The binder covers a shallow, mostly greasy patch on a phospholipase A2 from Episquamata, bordered by flexible loops with exposed backbone and a few acidic side chains. Phospholipase A2 enzymes cut fats out of membranes. Structures and outcomes alike are computed here, not measured, so every binding effect described is a prediction.

Target, phospholipase A2: MISTPKKFYEESKQSVLAVNGNLFQFGRMIQKLTGKTSFPHYTTYGCYCGVGGQGKPRDDTDRCCLAHDCCYEKLKDCNTNTDIYNYSIDDGVITCGEGSSCEKQICECDKTAALCLKDHLDTYNKEYRFYSDKNCQEGPMKC

Binder, starting design: VSEALKELEEKLDKLLNEKDFKAHSKLMKAWIKKFADDPDSEEGKEFQRIFFKNVMLNKKARAEQ

Predicted starting complex, target first:
């Protein structure tokens, strides 16, 4: 348990330096499950992945990111920016570990999103990778 | 290099303080391609720190409306 979270944190430290703690963990989940680094593959994808938060999601990958944003929104009493959680990844299986209620729920949000992104890799569209906000004008985020 | 990123971070801070979330998002997006091909350089790593911090601040502030 201790060795896995510490090992992943240390190994990823230089690739995702000074990012908010749980976003570093989420980026690692994404990389391990999809083979794509979160920067730049998911940082401006569609209307909801990374920068964004309005309009209609463009595809299933974008819908994964909408759901993740909505998951975090349910945790308004939590520090979703900075709260580090315990987790392990073993052979593509993500397990959320012990921690506070917030930490466990943030981890479950991230786990669900990373699995969702993996499940929709077959329709990942490179044309949406650097998506313009002008194409996301259908209205505010709806959960 | 670091002076340009310092100026970027200051501009992002100003836009958040003004609650101009559309301009804030547009500024972040404008810089992504500069670092997409070499994200592990020292400048690329510093950009990523600034970028992910500001993505989360933007989303949190917009959710509070």
């Amino acid at each position: 348990m201790i060795s896995t979270p510490k090992k992943f944190y240390e190994e990823s430290k230089q690739s995702v330096l000074a990012v908010n703690g749980n976003l570093f963990q989420f980026g690692r989940m994404i990389q391990k499950l999809t083979g794509k680094t979160s920067f730049p593959h998911y940082t401006t994808y569609g209307c909801y992945c990374g920068v964004g938060g309005q309009g209609k999601p463009r595809d299933d990958t974008d819908r994964c990111c909408l759901a993740h944003d909505c998951c975090y929104e349910k945790l308004k009493d939590c520090n979703t920016n900075t709260d580090i959680y315990n987790y392990s990844i073993d052979d593509g299986v993500i397990t959320c570990g012990e921690g506070s209620s917030c930490e466990k729920q943030i981890c479950e949000c991230d786990k669900t999103a990373a699995l969702c992104l993996k499940d929709h890799l077959d329709t990942y569209n490179k044309e949406y990778r650097f998506y313009s906000d002008k194409n996301c004008q259908e209205g505010p985020m709806k959960c | 290099v670091s002076e340009a990123l310092k100026e970027l971070e200051e501009k992002l801070d100003k836009l958040l303080n003004e609650k101009d979330f559309k301009a804030h998002s547009k500024l972040m997006k404008a810089w992504i391609k500069k670092f997409a091909d070499d994200p592990d350089s020292e400048e690329g790593k510093e950009f990523q720190r600034i970028f992910f911090k500001n993505v989360m601040l933007n989303k949190k502030a917009r959710a509070e409306q």

On the target, the patch includes L23 and V19 on a helix, F39, P40, T43 and T44 on one loop, G50 and V51 on another, and F130, Y131 and D133 further along. The binder is a 65-residue bundle of three helices, and helices 2 and 3 do the touching. From helix 2, I32 and F35 meet target F39, while K29 pairs its charge with target D133. From helix 3, F51, F52 and V55 cover T43, F39 and V51, M56 reaches L23, and K59 pairs with target D69. Helix 1 lies away from the target.

## Design 1: K26E + A63V

Q: Categorise K26E + A63V against the starting design: affinity-enhancing, affinity-reducing, or affinity-neutral.

A: Affinity-neutral, by prediction. K26, on helix 2, only grazes target D133, and E26 places a negative charge near that negative residue. A63, near the end of helix 3, touches target E73; V63 keeps that contact and adds K76. A small gain in contact may offset an unfavorable charge, though the pair is not tested separately. The starting design remains the running best.

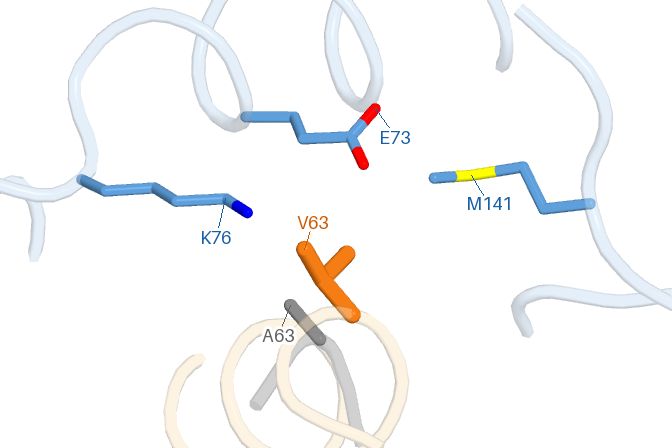
Close-up of A63V near target E73, K76 and M141, with the old side chain in gray, the new one in orange and the target's residues in blue. Only one of the repeated predictions is pictured each time, with dashes for its possible hydrogen bonds; the text goes by what most predictions agree on, which may be fewer bonds.

## Design 2: L57K + K59L

Q: What happens to binding in the L57K + K59L variant?

A: It likely goes down. Both positions are on helix 3. L57 has only a slight contact with target N81, but K59 is busy: its side chain hydrogen-bonds to the backbone of target Y48 and G50 and forms a salt bridge with D69. The variant's predicted complex is too uncertain to read new contacts from. Leucine cannot replace lysine's charge, which may be part of the problem, but the two replacements are not separated. Neither is kept.

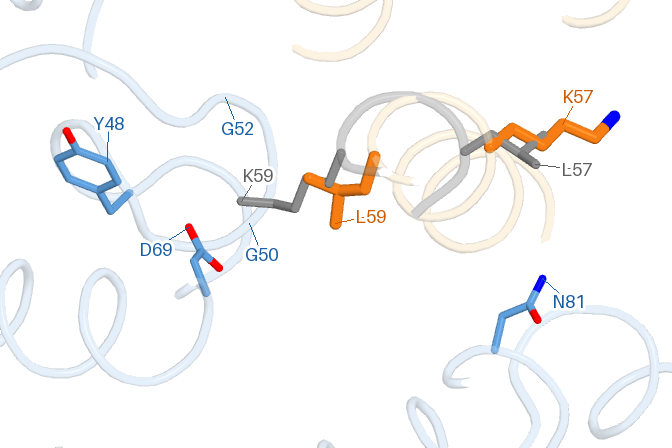
Close-up of K59L and L57K near target Y48, G50, G52, D69 and N81.

## Design 3: I32S + V55L

Q: Does I32S + V55L reduce the binder's affinity for the target?

A: No, affinity seems to increase, and by a large predicted margin. On helix 2, I32 touches target F39, T44 and F130; the smaller S32 keeps the two phenylalanines and gives up T44. On helix 3, L55 holds the same G50 and V51 that V55 did. Nearby, F51 gains T44 and M56 gains V19 and T82, while K59 loses its salt bridge with D69. Leucine's extra size may suit the greasy V51, but these contacts don't fully explain so large a gain, or show which replacement drives it. Both carry forward in the new running best.

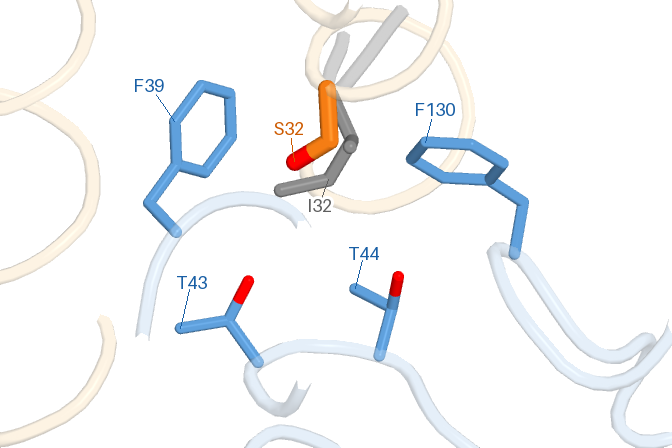
Close-up of I32S near target F39, T43, T44 and F130.

## Design 4: S25V + M28F

Q: Categorise S25V + M28F: affinity-enhancing, affinity-reducing, or affinity-neutral.

A: Affinity-reducing, with a large predicted drop. S25 and M28 sit one turn apart on helix 2, and in the running best each only brushes target V51. V25 and F28 both press more firmly on it. More greasy contact with V51 therefore does not help here; the added bulk may crowd this edge, though the contacts don't show it directly. The running best stands.

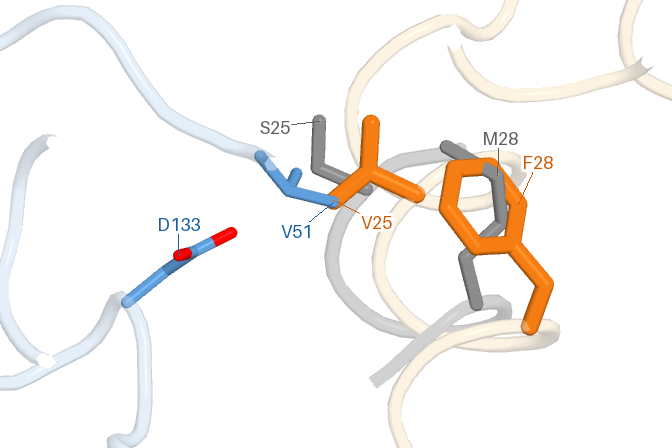
Close-up of S25V and M28F near target V51 and D133.

## Design 5: K53W + R62H

Q: What happens to binding in the K53W + R62H variant?

A: It likely goes down. On helix 3, K53 lies against target V19, and R62, near the helix's end, lightly touches G52. Neither W53 nor H62 holds a steady contact with the target, and neighboring M56 lets go of V19 as well. Tryptophan's broad ring may simply not fit where the slimmer lysine lay. The running best is unchanged.

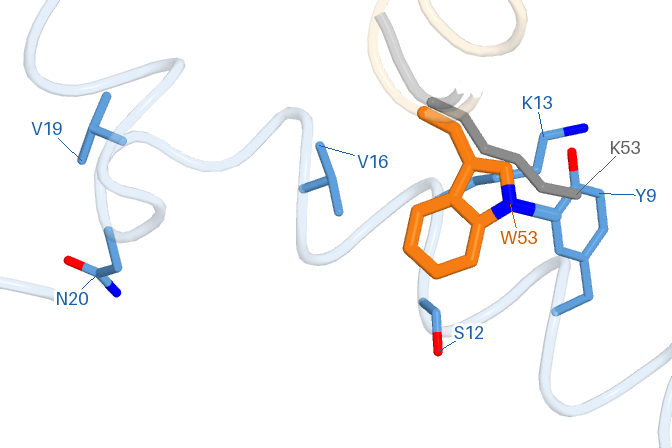
Close-up of K53W near target Y9, S12, K13, V16, V19 and N20.

## Design 6: F35Y + M56I

Q: Does F35Y + M56I reduce the binder's affinity for the target?

A: No, affinity seems to increase, a plain gain by prediction. F35, on helix 2, rests on target F39; Y35 touches it only lightly. On helix 3, M56 contacts V19, N20 and T82, whereas I56 gives up V19 and takes L23. F52 picks up L23 too, while S32 loses F39 and L55 loses G50. Greasy contact with L23 may outweigh those losses, but the pair isn't split. Both replacements join the running best.

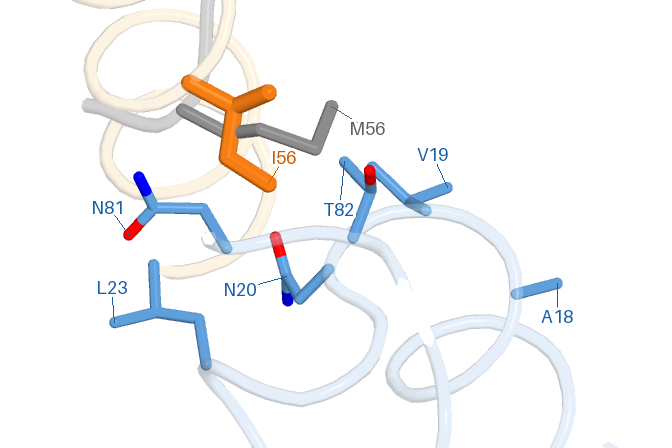
Close-up of M56I near target A18, V19, N20, L23, N81 and T82.

## Design 7: K29R + F51Y + F52H

Q: Categorise K29R + F51Y + F52H: affinity-enhancing, affinity-reducing, or affinity-neutral.

A: Affinity-reducing, and strongly so in the prediction. On helix 2, R29 keeps K29's salt bridge with target D133 and its hydrogen bond to the backbone of Y131, and adds one to V51's backbone. On helix 3, Y51 loses T44 but gains hydrogen bonds to the backbone of T43 and V51. F52, which covers L23, F39 and T43, becomes H52 with no steady contact. Histidine is smaller and more polar than phenylalanine, so this lost greasy cover is a likely contributor, though not an isolated one. All three are dropped.

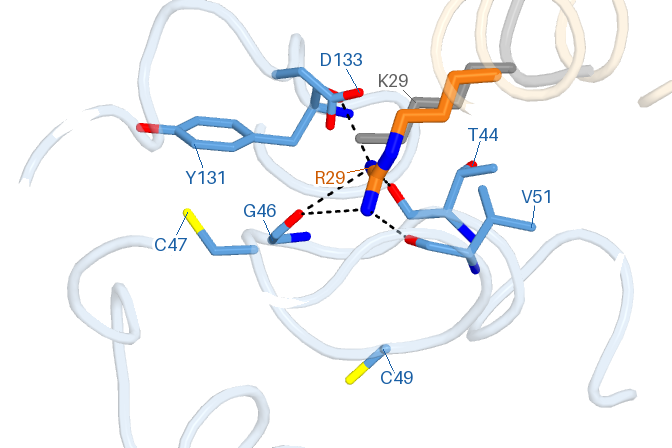
Close-up of K29R near target T44, G46, C47, C49, V51, Y131 and D133.

## Design 8: M28F + K29R + K59Y

Q: What happens to binding in the M28F + K29R + K59Y variant?

A: It likely goes down, and far down. In the running best, M28 skims target V51, K29 holds D133 and the backbone of Y131, and K59 has only light contact with G50 and N81. The variant's predicted placement is too unsure to say what the new side chains touch. Tyrosine does remove lysine's positive charge at 59, but the contacts can't settle which replacement hurts. The running best stays.

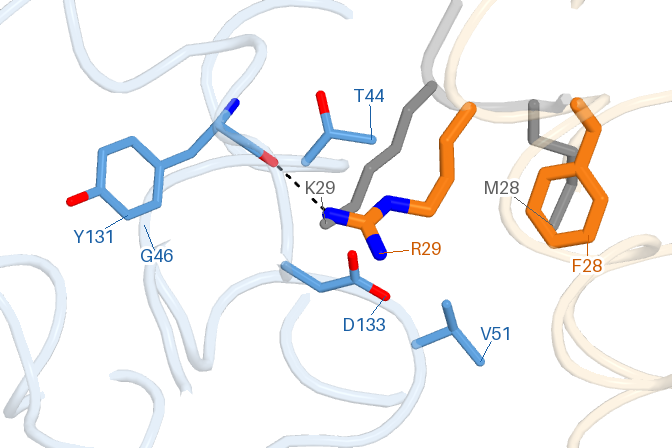
Close-up of K29R and M28F near target T44, G46, V51, Y131 and D133.

## Design 9: E9A + E10A

Q: Does E9A + E10A reduce the binder's affinity for the target?

A: No, affinity seems steady in the prediction. E9 and E10 are on helix 1, away from the target, and neither the glutamates nor the alanines make steady contact with it. Two negative charges vanish with little consequence, probably because they are too far away to matter. The running best keeps its glutamates.

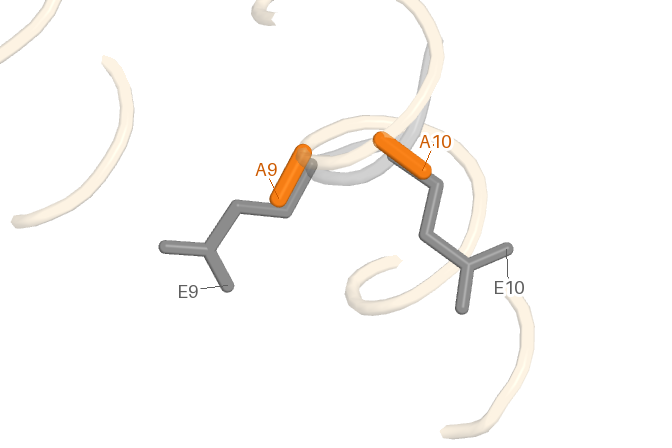
Close-up of E9A and E10A, with no target residue close enough to be drawn.

## Design 10: F51E + F52Y + K59R

Q: Categorise F51E + F52Y + K59R: affinity-enhancing, affinity-reducing, or affinity-neutral.

A: Affinity-reducing, by a large predicted margin. All three are on helix 3. F51 covers target T43, T44 and V51; E51 instead touches F39 and T43 and hydrogen-bonds to T43. F52 gives up L23, F39 and T43, and Y52 moves to N20 and a hydrogen bond with S38. R59 forms a salt bridge with D69. New polar bonds evidently don't rescue the design, perhaps because a charged glutamate suits a greasy surface poorly. Nothing is carried forward.

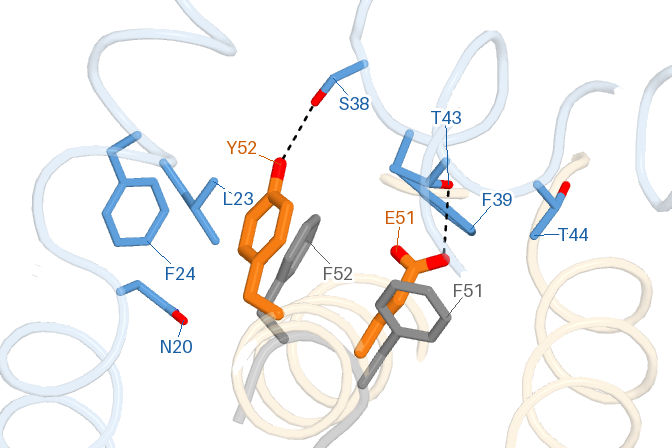
Close-up of F52Y and F51E near target N20, L23, F24, S38, F39, T43 and T44.

## Design 11: N17K + I50V

Q: What happens to binding in the N17K + I50V variant?

A: It likely stays put. N17 is on helix 1 and I50 on helix 3, and neither touches the target steadily before or after the change. Valine is only slightly smaller than isoleucine and equally greasy, so a mild effect is unsurprising. The running best is kept as it was.

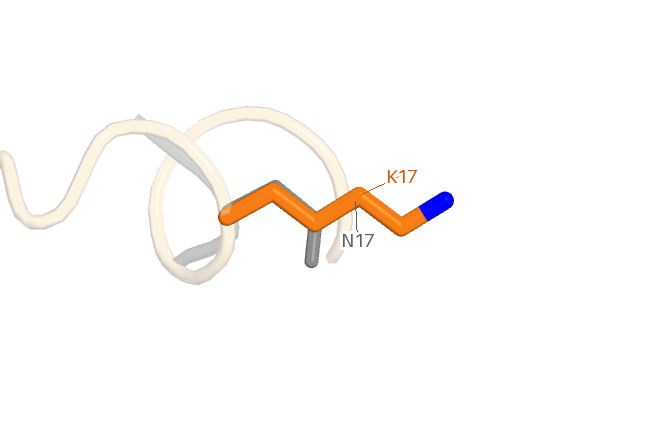
Close-up of N17K, with no target residue close enough to be drawn.

## Design 12: L55T + R62A

Q: Does L55T + R62A reduce the binder's affinity for the target?

A: Yes, affinity seems to decrease, and greatly, in the prediction. L55, on helix 3, sits on target V51; T55 scarcely reaches it. R62's light touch on G52 disappears with A62, and F52 loses L23, although I56 gains N81. Threonine is smaller and more polar than leucine, which likely weakens the hold on V51, but R62A may contribute too. The running best keeps L55 and R62.

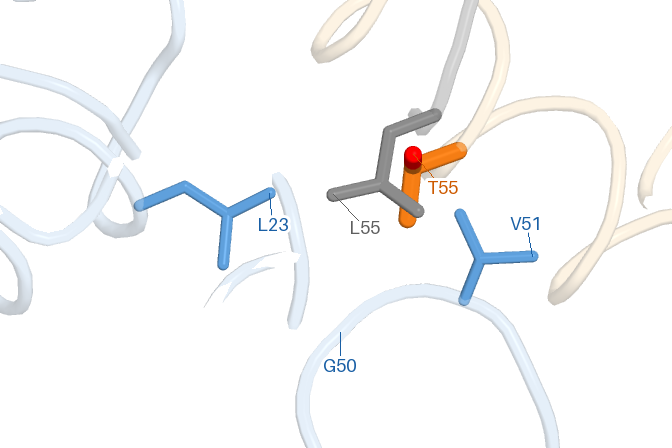
Close-up of L55T near target L23, G50 and V51.

## Design 13: A36W + L55Y

Q: Categorise A36W + L55Y: affinity-enhancing, affinity-reducing, or affinity-neutral.

A: Affinity-reducing, with another large predicted drop. A36, at the end of helix 2, touches target P40 and F130, and W36 touches the same two. On helix 3, Y55 keeps V51 and adds L23 and G50. The contact changes don't explain the loss; two much larger side chains may strain the fit between the surfaces. The running best is unaltered.

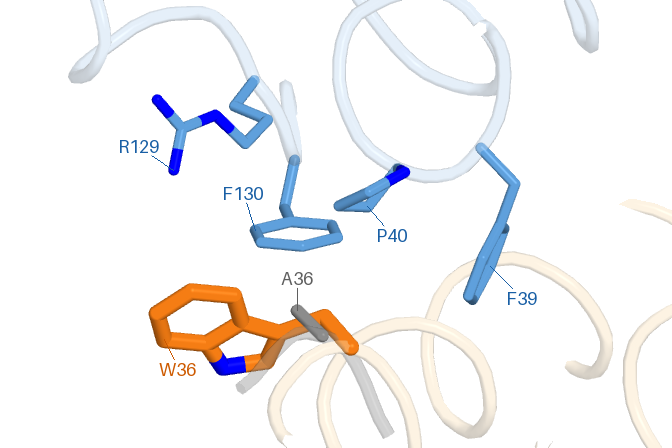
Close-up of A36W near target F39, P40, R129 and F130.

## Design 14: S25Y + Q48F + K60W

Q: What happens to binding in the S25Y + Q48F + K60W variant?

A: It likely goes down, by a lot. S25 on helix 2 brushes target V51, while Q48 and K60 on helix 3 touch F39 and T82. Each becomes a large aromatic residue, and the predicted complex no longer settles convincingly, so the new contacts can't be read. That much added bulk may be hard to accommodate, but no single replacement can be blamed. None is kept.

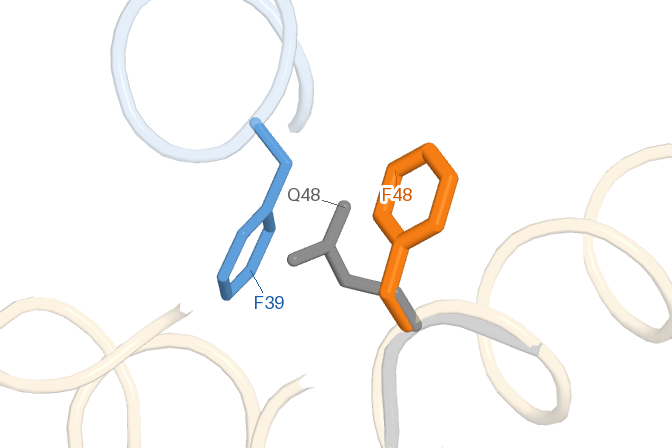
Close-up of Q48F near target F39, with the variant laid onto the earlier design's pose.

## Design 15: E3K + K14R + N58L

Q: Does E3K + K14R + N58L reduce the binder's affinity for the target?

A: No, affinity seems to increase, a plain predicted gain. E3 and K14 are on helix 1 and stay clear of the target after replacement. On helix 3, N58 has no steady contact, while L58 just reaches target V51. M28 now rests more firmly on V51, and R62's side chain hydrogen-bonds to the backbone of G52. Leucine's greasy character may suit the area near V51, though the helix 1 replacements can't be ruled out as contributors. All three enter the running best.

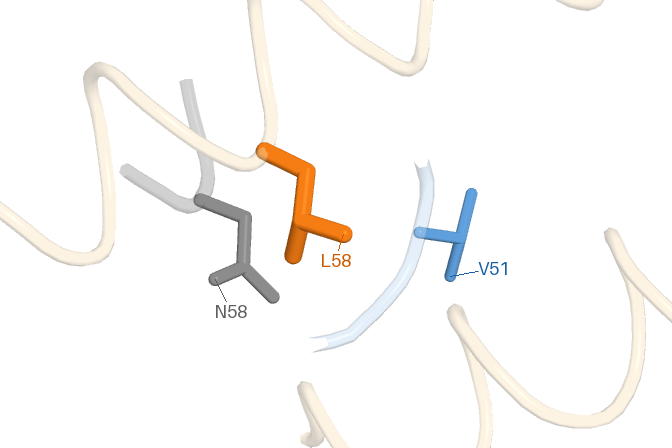
Close-up of N58L near target V51.

## Design 16: K29R + P39I + F51M

Q: Categorise K29R + P39I + F51M: affinity-enhancing, affinity-reducing, or affinity-neutral.

A: Affinity-reducing, by prediction. R29 retains K29's bonds to target D133 and the backbone of Y131. I39, in the loop between helices 2 and 3, still touches F39 as P39 did. M51 keeps T43 and gains F39, but loses T44 and V51, and I56 loses T82. Swapping an aromatic ring for a flexible chain may weaken the cover at 51, though the three changes come together. The running best stays.

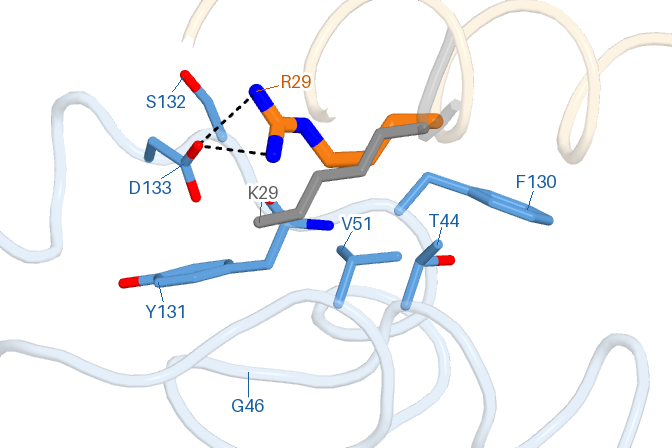
Close-up of K29R near target T44, G46, V51, F130, Y131, S132 and D133.

## Design 17: K26G + F47W + L57I

Q: What happens to binding in the K26G + F47W + L57I variant?

A: It likely goes down. On helix 2, G26 still grazes target D133, and neighboring S25 gains a hydrogen bond to it. On helix 3, W47 stays on F39 as F47 did, and position 57 has no steady contact either way. The target contacts don't explain the loss. Glycine tends to loosen helices, which is one possible cause. The three replacements are dropped.

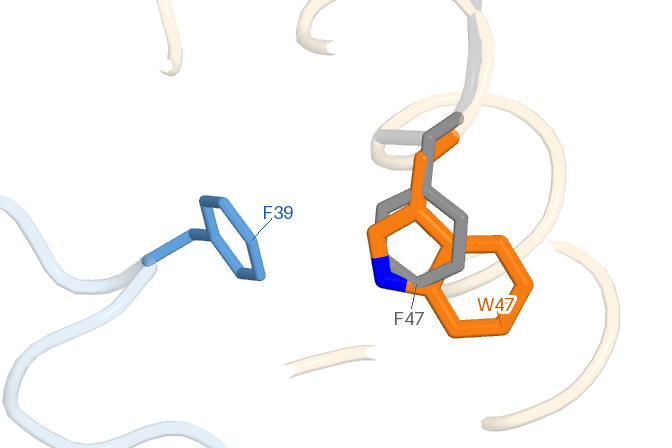
Close-up of F47W near target F39.

## What this target wants from a binder

The overall best is the design from E3K + K14R + N58L, which also carries I32S, V55L, F35Y and M56I. It is predicted to bind far better than the start.

Final design: VSKALKELEEKLDRLLNEKDFKAHSKLMKAWSKKYADDPDSEEGKEFQRIFFKNLILLKKARAEQ

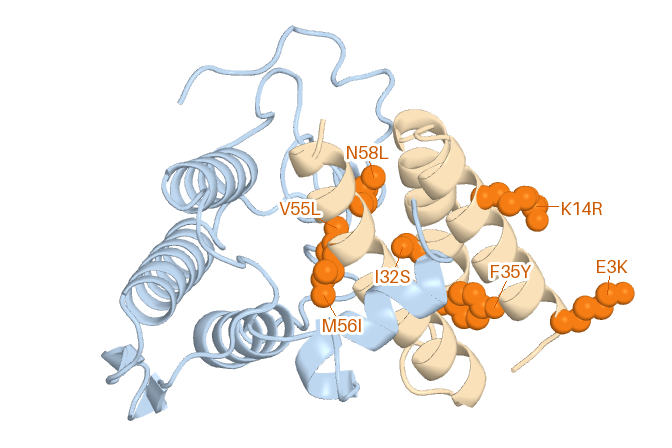
The whole final complex, with the target in pale blue, the binder in pale orange and the side chains that differ from the start as orange spheres.

The predictions favor a greasy center on helix 3. Phenylalanine at 51 and 52 covers target T43, T44, F39 and L23, and every design that replaces either one does worse, always with other changes present. Position 55 favors leucine against V51: threonine and tyrosine both appear in much weaker designs. Isoleucine at 56 and leucine at 58 belong to improved designs, though neither is tested alone.

Around that center, the predictions favor keeping lysine at 29, where it meets D133 and the backbone of Y131. Arginine makes similar bonds, yet all three designs carrying it fall behind. Lysine at 59 also looks worth keeping, since leucine, tyrosine and arginine there all come with losses. Arginine at 62 reaches the backbone of G52, and both designs that replace it do worse.

Bulk calls for caution. Phenylalanine at 28, valine or tyrosine at 25, and tryptophan at 36, 53 or 60 appear only in weaker designs, even where contacts hold or grow. Small serine at 32, by contrast, sits in the design with the large gain. Helix 1 is more forgiving: changes at 9, 10 and 17 leave the prediction about level. Since replacements always came in groups, each of these is a lead to test singly, not a settled rule.